Side-chain changes in a minibinder against a DUF4369 domain-containing protein

The target is a DUF4369 domain-containing protein from Sediminibacterium.

Target sequence: MQKSLIYIFLFVLMAGSSQAQIGSYSFSGSSKVLYNDGYGVPWSNSTLYNTDGSPFYDTSFCIGSIQLTNGKMYGGIKLKLNLEEQKIIFEVEDGKAFVLSIPVSRVELGCAASSKPTVFRSGFTAIDKQNDRSLYQVLDSGKVLLLKYTEIRFKDSKAYNSNDMTRTYRQLPSYYLWVPGKDMVKVSTNENDLLATLSDQQKLLNDAILKEKLKVRKEADLIKIIALYNRSSVKGS

Starting binder sequence: ESDFLLLFRRIIERVHKENPDLEVQNYELWRDEKGKLVGEAFARDIKDPRKRYIYFIEVKVEEDGINFDFEILGVKEYIVKEN

Here is the predicted structure of the unmutated complex.
């Protein structure tokens, strides 16, 4: 009777389960569920012109999530956001992509160039050229939201002896503050106007601006100011 | 607000801990009639991608609104048929 064969079988079974958990894990990020739910119109990245710059938030598909206006959420999906058209493109498999045909309230993008996910929201009151479908990047949250809207502009040009058109894109950001139950307020480049808008913490904010030499026109500094406001505002309601 | 990309990563880690041969593809979430945040995570076998798995999940957002926990309620396996 060979009892050694029994031990060999048991050892093989135990060895198969432990190595992969520690060293690696695998994921694909698939948007096929959106296609199967019927929310896709075929998309082609075909242009009749060369491009300089981009209308996309990121030129690559990013792992992300969406929330539909009906509240349903899809996560771990491959997305692009076209900022010019305000359209979401999802990729089912390499070379097969679709335009999302149903409105969203929220988009989250985990692009490789960013250490944090980027959050976009819609459903805000109209201001400037934007409406309630316009997607704003949420830069900071708290008592007030700091929102960024990126307008896409382009110029077409043609070299002297070429039949090829080149489209050059330019991104033009604008910044807004939003408090639930109130209208949007555009962020002024004037510090005093911003402080007047945030008057319940005016001294705190003014002291920080002077001490750190912050500039309201600089996005990074604007984020710091609003983060300080939100952090210093104990839960107000 | 919740970070759904962090949720995706944690689903991947949990599924791999239970079965390291699975590749997580995506997930869906919705509110049931009791207001619970429930959903499905979809995975496939790396060695035989026709083998598919549905992980039934419930998600609880913690009081800080940033962190969350989730529970696997069950797993279903099925085979995708080709033409």
């Amino acid at each position: 009777m060979q009892k050694s064969l029994i031990y060999i079988f048991l050892f093989v079974l135990m060895a198969g389960s432990s190595q992969a958990q520690i060293g690696s894990y695998s994921f694909s990020g698939s948007s096929k569920v959106l296609y199967n739910d019927g929310y896709g119109v075929p998309w082609s990245n075909s242009t009749l012109y060369n491009t300089d710059g981009s209308p996309f938030y990121d030129t690559s598909f990013c792992i992300g999530s969406i929330q539909l206006t009906n509240g349903k959420m899809y996560g771990g999906i491959k997305l692009k956001l076209n900022l010019e058209e305000q359209k979401i493109i999802f990729e089912v498999e390499d070379g097969k992509a679709f335009v999302l045909s149903i409105p969203v309230s929220r988009v989250e993008l985990g692009c490789a160039a960013s250490s944090k996910p980027t959050v976009f929201r819609s459903g805000f009151t109209a201001i400037d050229k934007q409406n309630d479908r316009s997607l704003y990047q949420v830069l900071d949250s708290g008592k007030v939201l700091l929102l960024k809207y990126t307008e896409i502009r382009f110029k077409d040009s043609k070299a002297y002896n070429s039949n090829d058109m080149t489209r050059t894109y330019r991104q033009l950001p604008s910044y807004y503050l939003w408090v639930p139950g109130k209208d949007m307020v555009k962020v002024s480049t004037n510090e005093n106007d911003l402080l007047a808008t945030l008057s319940d913490q005016q001294k705190l904010l003014n002291d920080a601006i002077l001490k750190e030499k912050l500039k309201v026109r600089k996005e990074a500094d604007l984020i710091k100011i609003i983060a300080l406001y939100n952090r210093s505002s104990v839960k107000g309601s | 607000e919740s970070d759904f990309l962090l949720l995706f990563r944690r689903i991947i880690e949990r599924v791999h801990k239970e079965n390291p041969d699975l590749e997580v593809q995506n997930y869906e979430l919705w509110r049931d009639e009791k207001g619970k945040l429930v959903g499905e995570a979809f995975a496939r076998d790396i060695k035989d991608p026709r083998k598919r798995y549905i992980y039934f999940i419930e998600v609880k957002v913690e009081e800080d609104g940033i962190n969350f926990d989730f529970e696997i309620l069950g797993v279903k396996e099925y085979i995708v048929k080709e033409n």

All structures and binding effects here are computed rather than measured, and may be mistaken.

Trial 1. Predicted binding after F4->M is better than that of the starting design. Position 4, in the binder's first helix, rests against target strand residues S65 and M73. Methionine keeps these contacts and a backbone hydrogen bond to target E108, but gives up phenylalanine's packing against E108. The pose shifts, and a flexible nonpolar chain may fit this surface more easily than a rigid ring. This variant becomes the incumbent, the best design so far and the basis for further mutations.

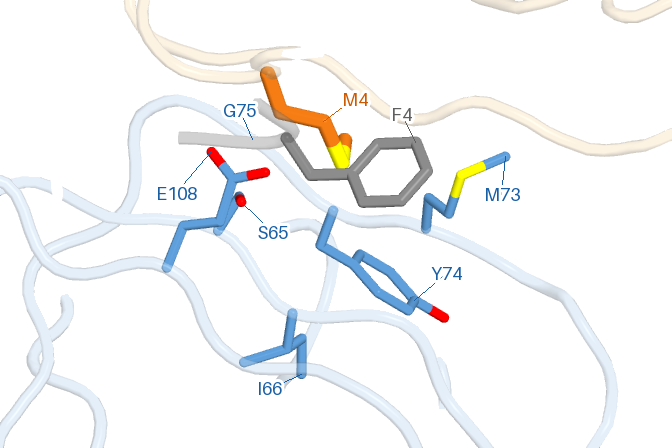
F4->M near target S65, M73 and E108, with the old side chain gray, the new one orange and target residues blue. Dashes in these pictures mark polar contacts in a single prediction; some don't hold up in repeat predictions, and the text doesn't count them.

Trial 2. With R44->K and E82->D, binding is expected to stay level with the incumbent. Neither binder position, in the second strand and a loop respectively, makes lasting contact with the target before or after, and both keep their charge. The pose moves and binder E1 loses its salt bridge to target R106, at no evident net cost. Neither mutation is kept.

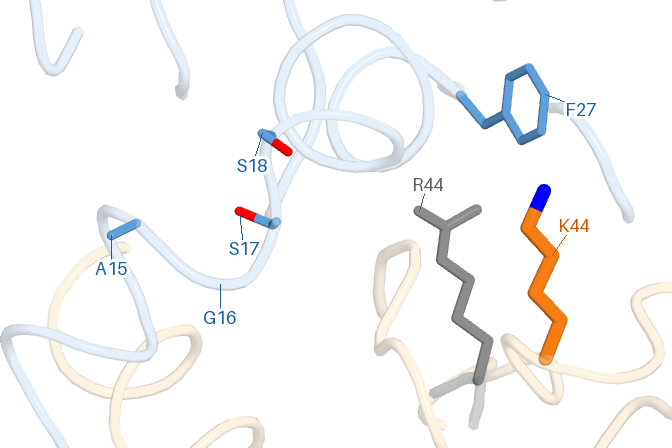
R44->K, shown with target A15, G16, S17, S18 and F27.

Trial 3. In the predictions, E40->D appears neutral. This shortens an acidic side chain in the binder's second strand. Neither version engages the target consistently, which probably explains the indifference, and the incumbent stands.

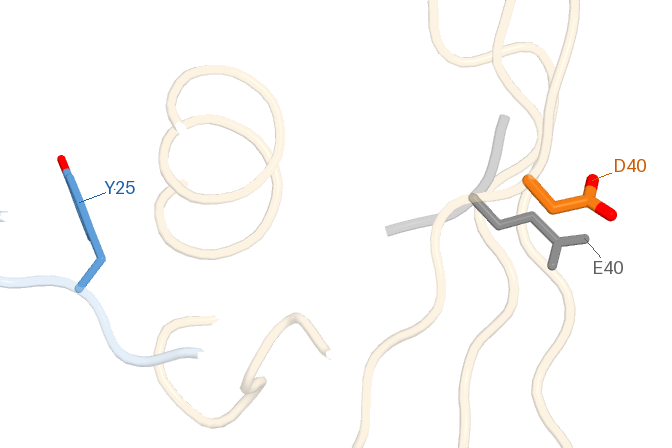
E40->D, shown with target Y25.

Trial 4. The calculations indicate that V80->Q is neutral toward complex formation. Valine in this binder loop has no regular partner on the target, and glutamine only grazes target F27. As the pose adjusts, binder S2 gains a hydrogen bond to target E108 while binder E1 loses its salt bridge to target R106. These changes may offset each other, and V80 stays.

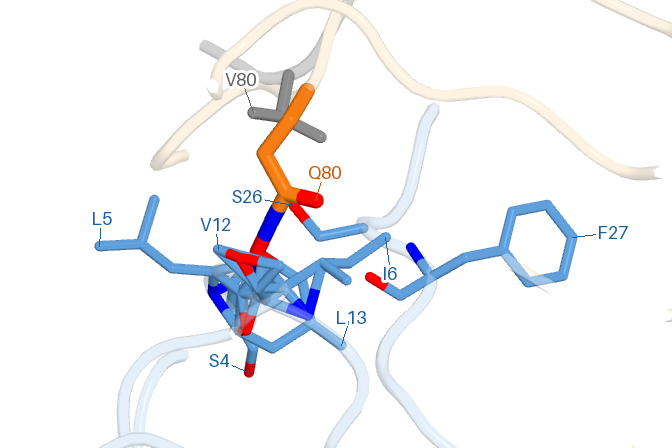
V80->Q with target residues including S26 and F27, the old binder laid onto the new pose.

Trial 5. The mutation M4->H lowers predicted affinity. Histidine still lies against target S65 and M73 and keeps the backbone hydrogen bond to target E108, so the contacts alone do not explain the decline. The binder does adopt a different pose, and a polar ring may be a poorer partner than methionine for the nonpolar side chain of target M73. M4 is retained.

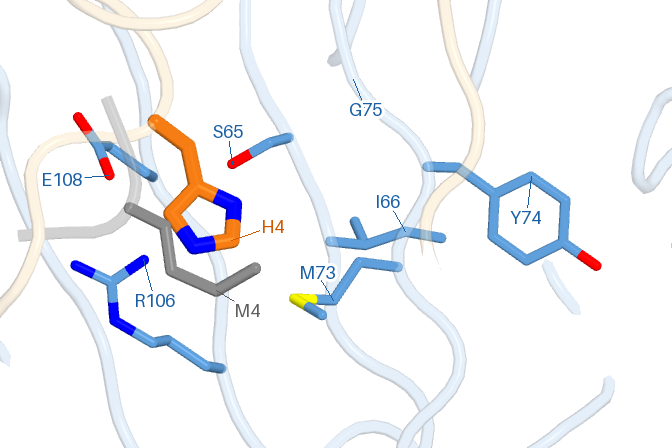
M4->H, shown with target S65, M73, Y74 and E108.

Trial 6. Predicted binding after M4->K and R44->H is far worse than that of the incumbent. The variant cannot be placed reliably on the target, so its contacts are unknown. Binder M4 sits in the interface whereas R44 has no stable contact, making a charge next to target M73 the likelier cause, although this pair cannot establish that. Both mutations are discarded.

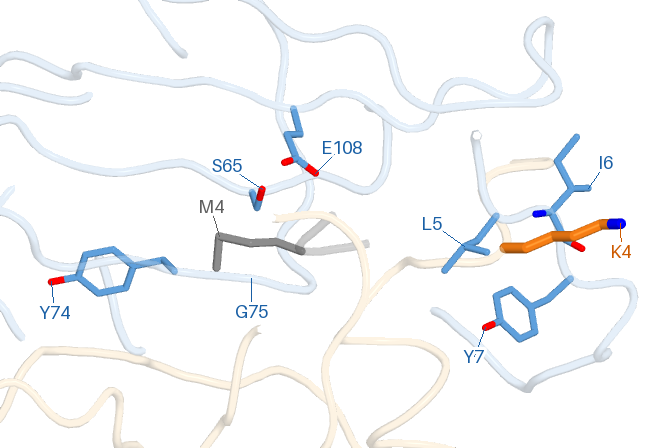
M4->K with target residues including S65, Y74 and E108, the variant laid onto the earlier design's pose.

Trial 7. With Q25->S, binding is expected to remain about the same. In the incumbent, this glutamine in the binder's first strand only brushes target G76 and E93. With serine, the pose shifts and the main chain forms hydrogen bonds to the backbone of target G29 and S30. Such bonds need no particular side chain, and here they bring no clear advantage. Q25 stays.

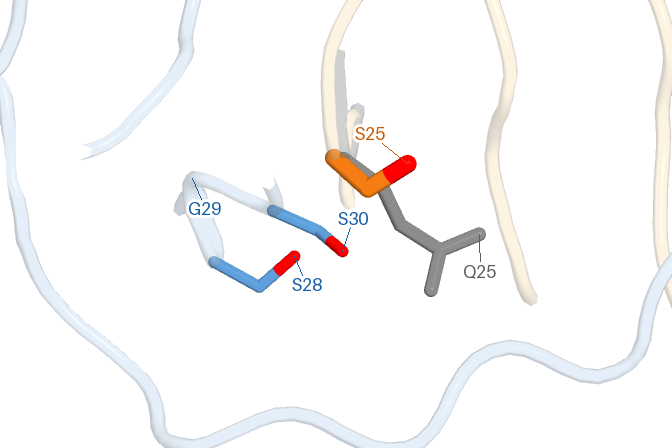
Q25->S with target S28, G29 and S30, the old binder laid onto the new pose.

Trial 8. As modelled, S2->R and Q25->K together appear neutral. In the binder's opening loop, S2 has a backbone hydrogen bond to target R106, whereas arginine makes only glancing contact with target R106 and E108. Lysine at binder position 25 skims target G76 and E93, as glutamine does. The pose is different, but neither new positive charge forms a salt bridge with these glutamates. The incumbent is unchanged.

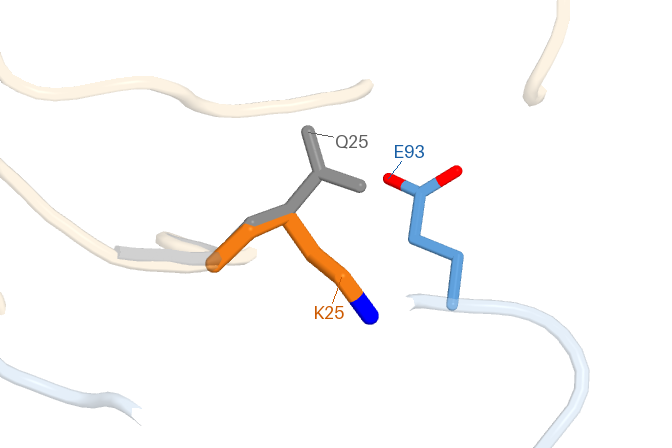
Q25->K with target E93, the old binder laid onto the new pose.

Trial 9. The calculations indicate that D3->N with I66->W neither favors nor disfavors the complex. Both are binder loop positions. Asparagine removes a negative charge close to target E108 but makes little contact in return. Tryptophan, like the isoleucine it replaces, finds no lasting partner on the target. Neither is carried forward.

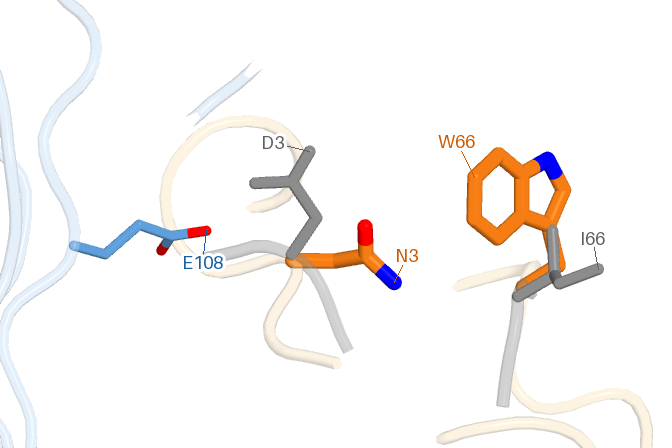
The D3->N and I66->W variant with target E108, the old binder laid onto the new pose.

Trial 10. When the binder carries D3->N alone, its predicted affinity holds steady. Asparagine again only brushes target E108. Relieving this like-charge pairing therefore seems insufficient by itself, and I66->W was probably not masking a benefit in the previous trial. The incumbent stands.

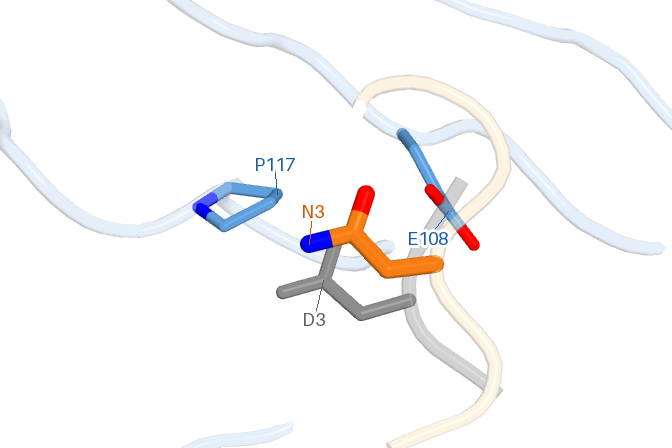
D3->N, shown with target E108 and P117.

Trial 11. Predicted binding after D3->S and E28->V is better than that of the incumbent. Serine replaces the repulsion from target E108 with a hydrogen bond, which asparagine did not supply. In the binder's first strand, valine preserves glutamate's packing against target V33, K72 and Y74. It gives up a salt bridge to target K72, but also removes a negative charge near target D37, and its branched shape suits a strand. Either mutation or both could account for the gain, and both enter the incumbent.

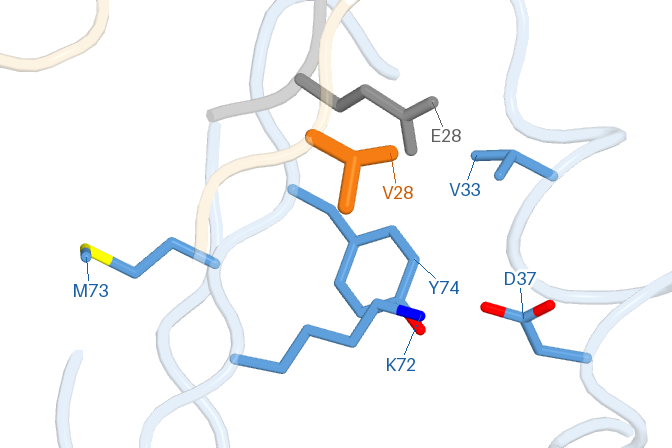
E28->V, shown with target V33, D37, K72, M73 and Y74.

Trial 12. With L5->K, binding is expected to fall sharply. Leucine in the binder's first helix nestles against target I63, G64 and P117, while lysine leaves that patch and scarcely reaches target E108. Binder S3 also loses its hydrogen bond to target E108, and binder M4 and F8 lose contact with target Y74 and I63, respectively. New contacts, including binder W30 against target K72, do not compensate. The likely lesson is that this nonpolar patch accommodates a charge poorly. L5 is retained.

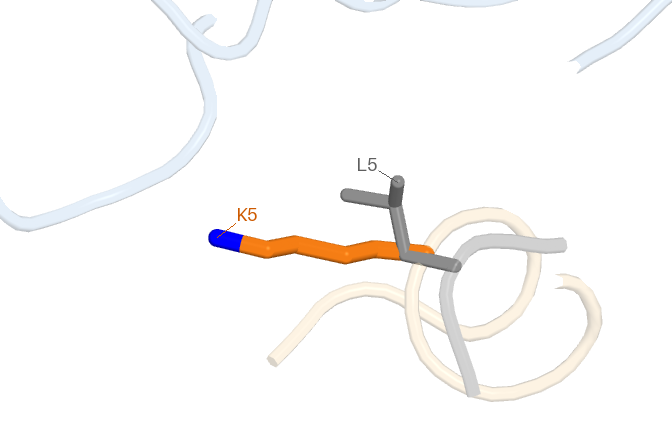
L5->K, with the old binder laid onto the new pose and no target residue close enough to draw.

Trial 13. In the predictions, H16->L with L29->F appears to compromise binding severely. Histidine in the binder's first helix lies against target Y25 and S26 and hydrogen bonds to the S26 backbone, and leucine keeps none of this. In the binder's first strand, phenylalanine retains the packing and backbone pairing with target M73. However, binder M4 and F8 again separate from target Y74 and I63, despite new contacts elsewhere with target R106 and L109. The larger ring may displace the helix, or the lost histidine contacts may matter. Both mutations are dropped.

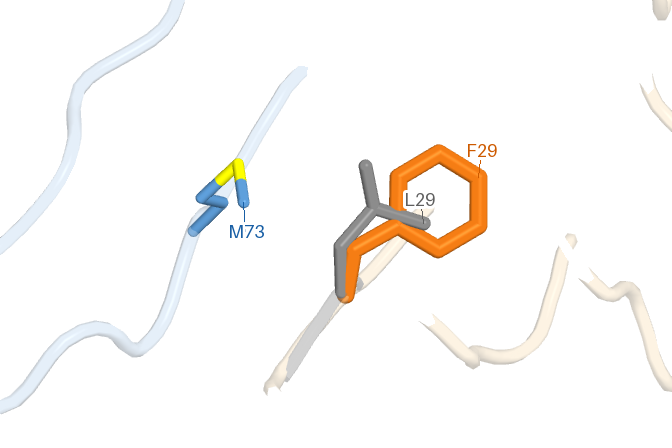
L29->F with target M73, the old binder laid onto the new pose.

Trial 14. The calculations indicate that S2->F with H16->F favors complex formation. Binder S2 has no persistent contact in the incumbent, and its replacement lightly touches target M73 and R106. Binder F16 gives up histidine's contacts with target Y25 and S26, while binder E1 gains packing against target R106 in the shifted pose. These contacts do not readily explain the gain, and neither mutation can be credited alone. The histidine contacts do seem dispensable. Both mutations join the incumbent.

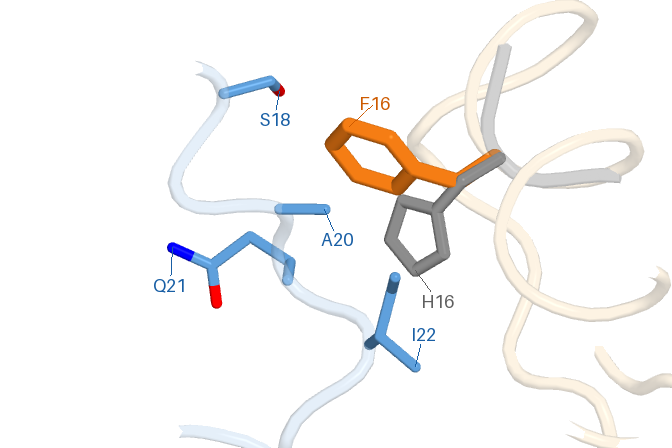
H16->F with target S18, A20, Q21 and I22, the old binder laid onto the new pose.

Trial 15. When the binder receives F16->L and E23->H, its predicted affinity holds steady. Neither residue at binder position 16 settles against the target, and position 23, in the first strand, loses only a faint contact with target S26. Binder N26 gains packing against target I77. Tolerance of L16 here points toward L29->F as the problem in trial 13, although the sequence backgrounds differ. Neither mutation is kept.

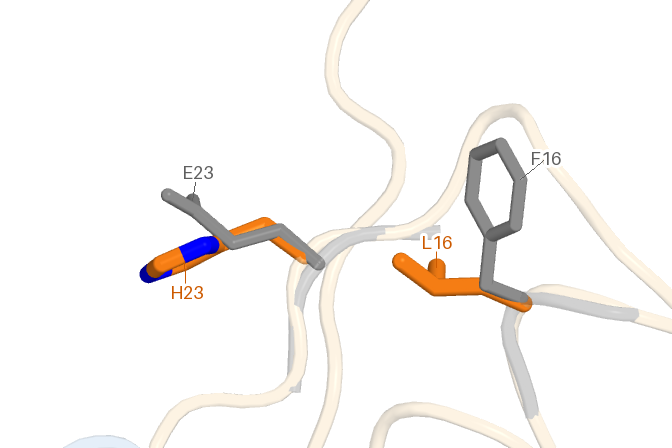
E23->H and F16->L, with the old binder laid onto the new pose and no target residue close enough to draw.

The best design overall is the incumbent from trial 14, carrying S2->F, D3->S, F4->M, H16->F and E28->V. It is predicted to bind far better than the starting design, and its interface is modelled with confidence.

Final binder sequence: EFSMLLLFRRIIERVFKENPDLEVQNYVLWRDEKGKLVGEAFARDIKDPRKRYIYFIEVKVEEDGINFDFEILGVKEYIVKEN

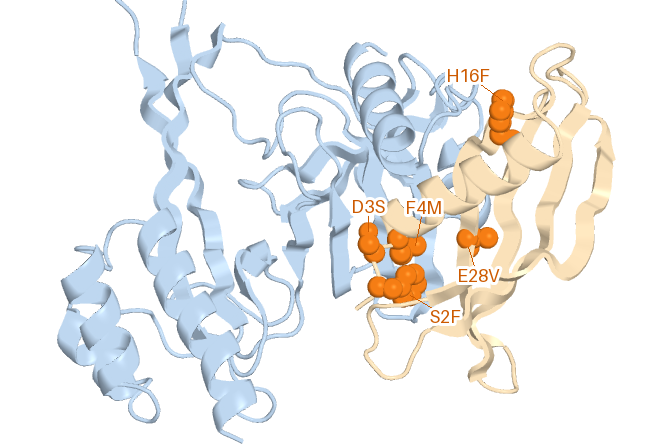
The whole final complex, with the target pale blue, the binder pale orange and side chains that differ from the start as orange spheres.

The predictions favor a binder whose first helix lays nonpolar side chains on the target's strands. Methionine is the best residue tried at binder position 4, against target S65, M73 and Y74. Binder L5 covers target I63, G64 and P117, and binder F8, which was never varied, meets target I63 and G76. Alongside the helix, binder Y27 and L29 pair their backbones with target G75 and M73, while binder N26 hydrogen bonds to target S30.

Around this core, the predictions favor a small hydrogen-bonding residue at binder position 3, facing target E108, together with valine at position 28, against target K72 and Y74. Phenylalanines at binder positions 2 and 16 are also favored as a pair, for unclear reasons. The predictions argue against histidine at position 4 and lysine at position 5 and, less certainly, against lysine at position 4 and a bulky ring at position 29.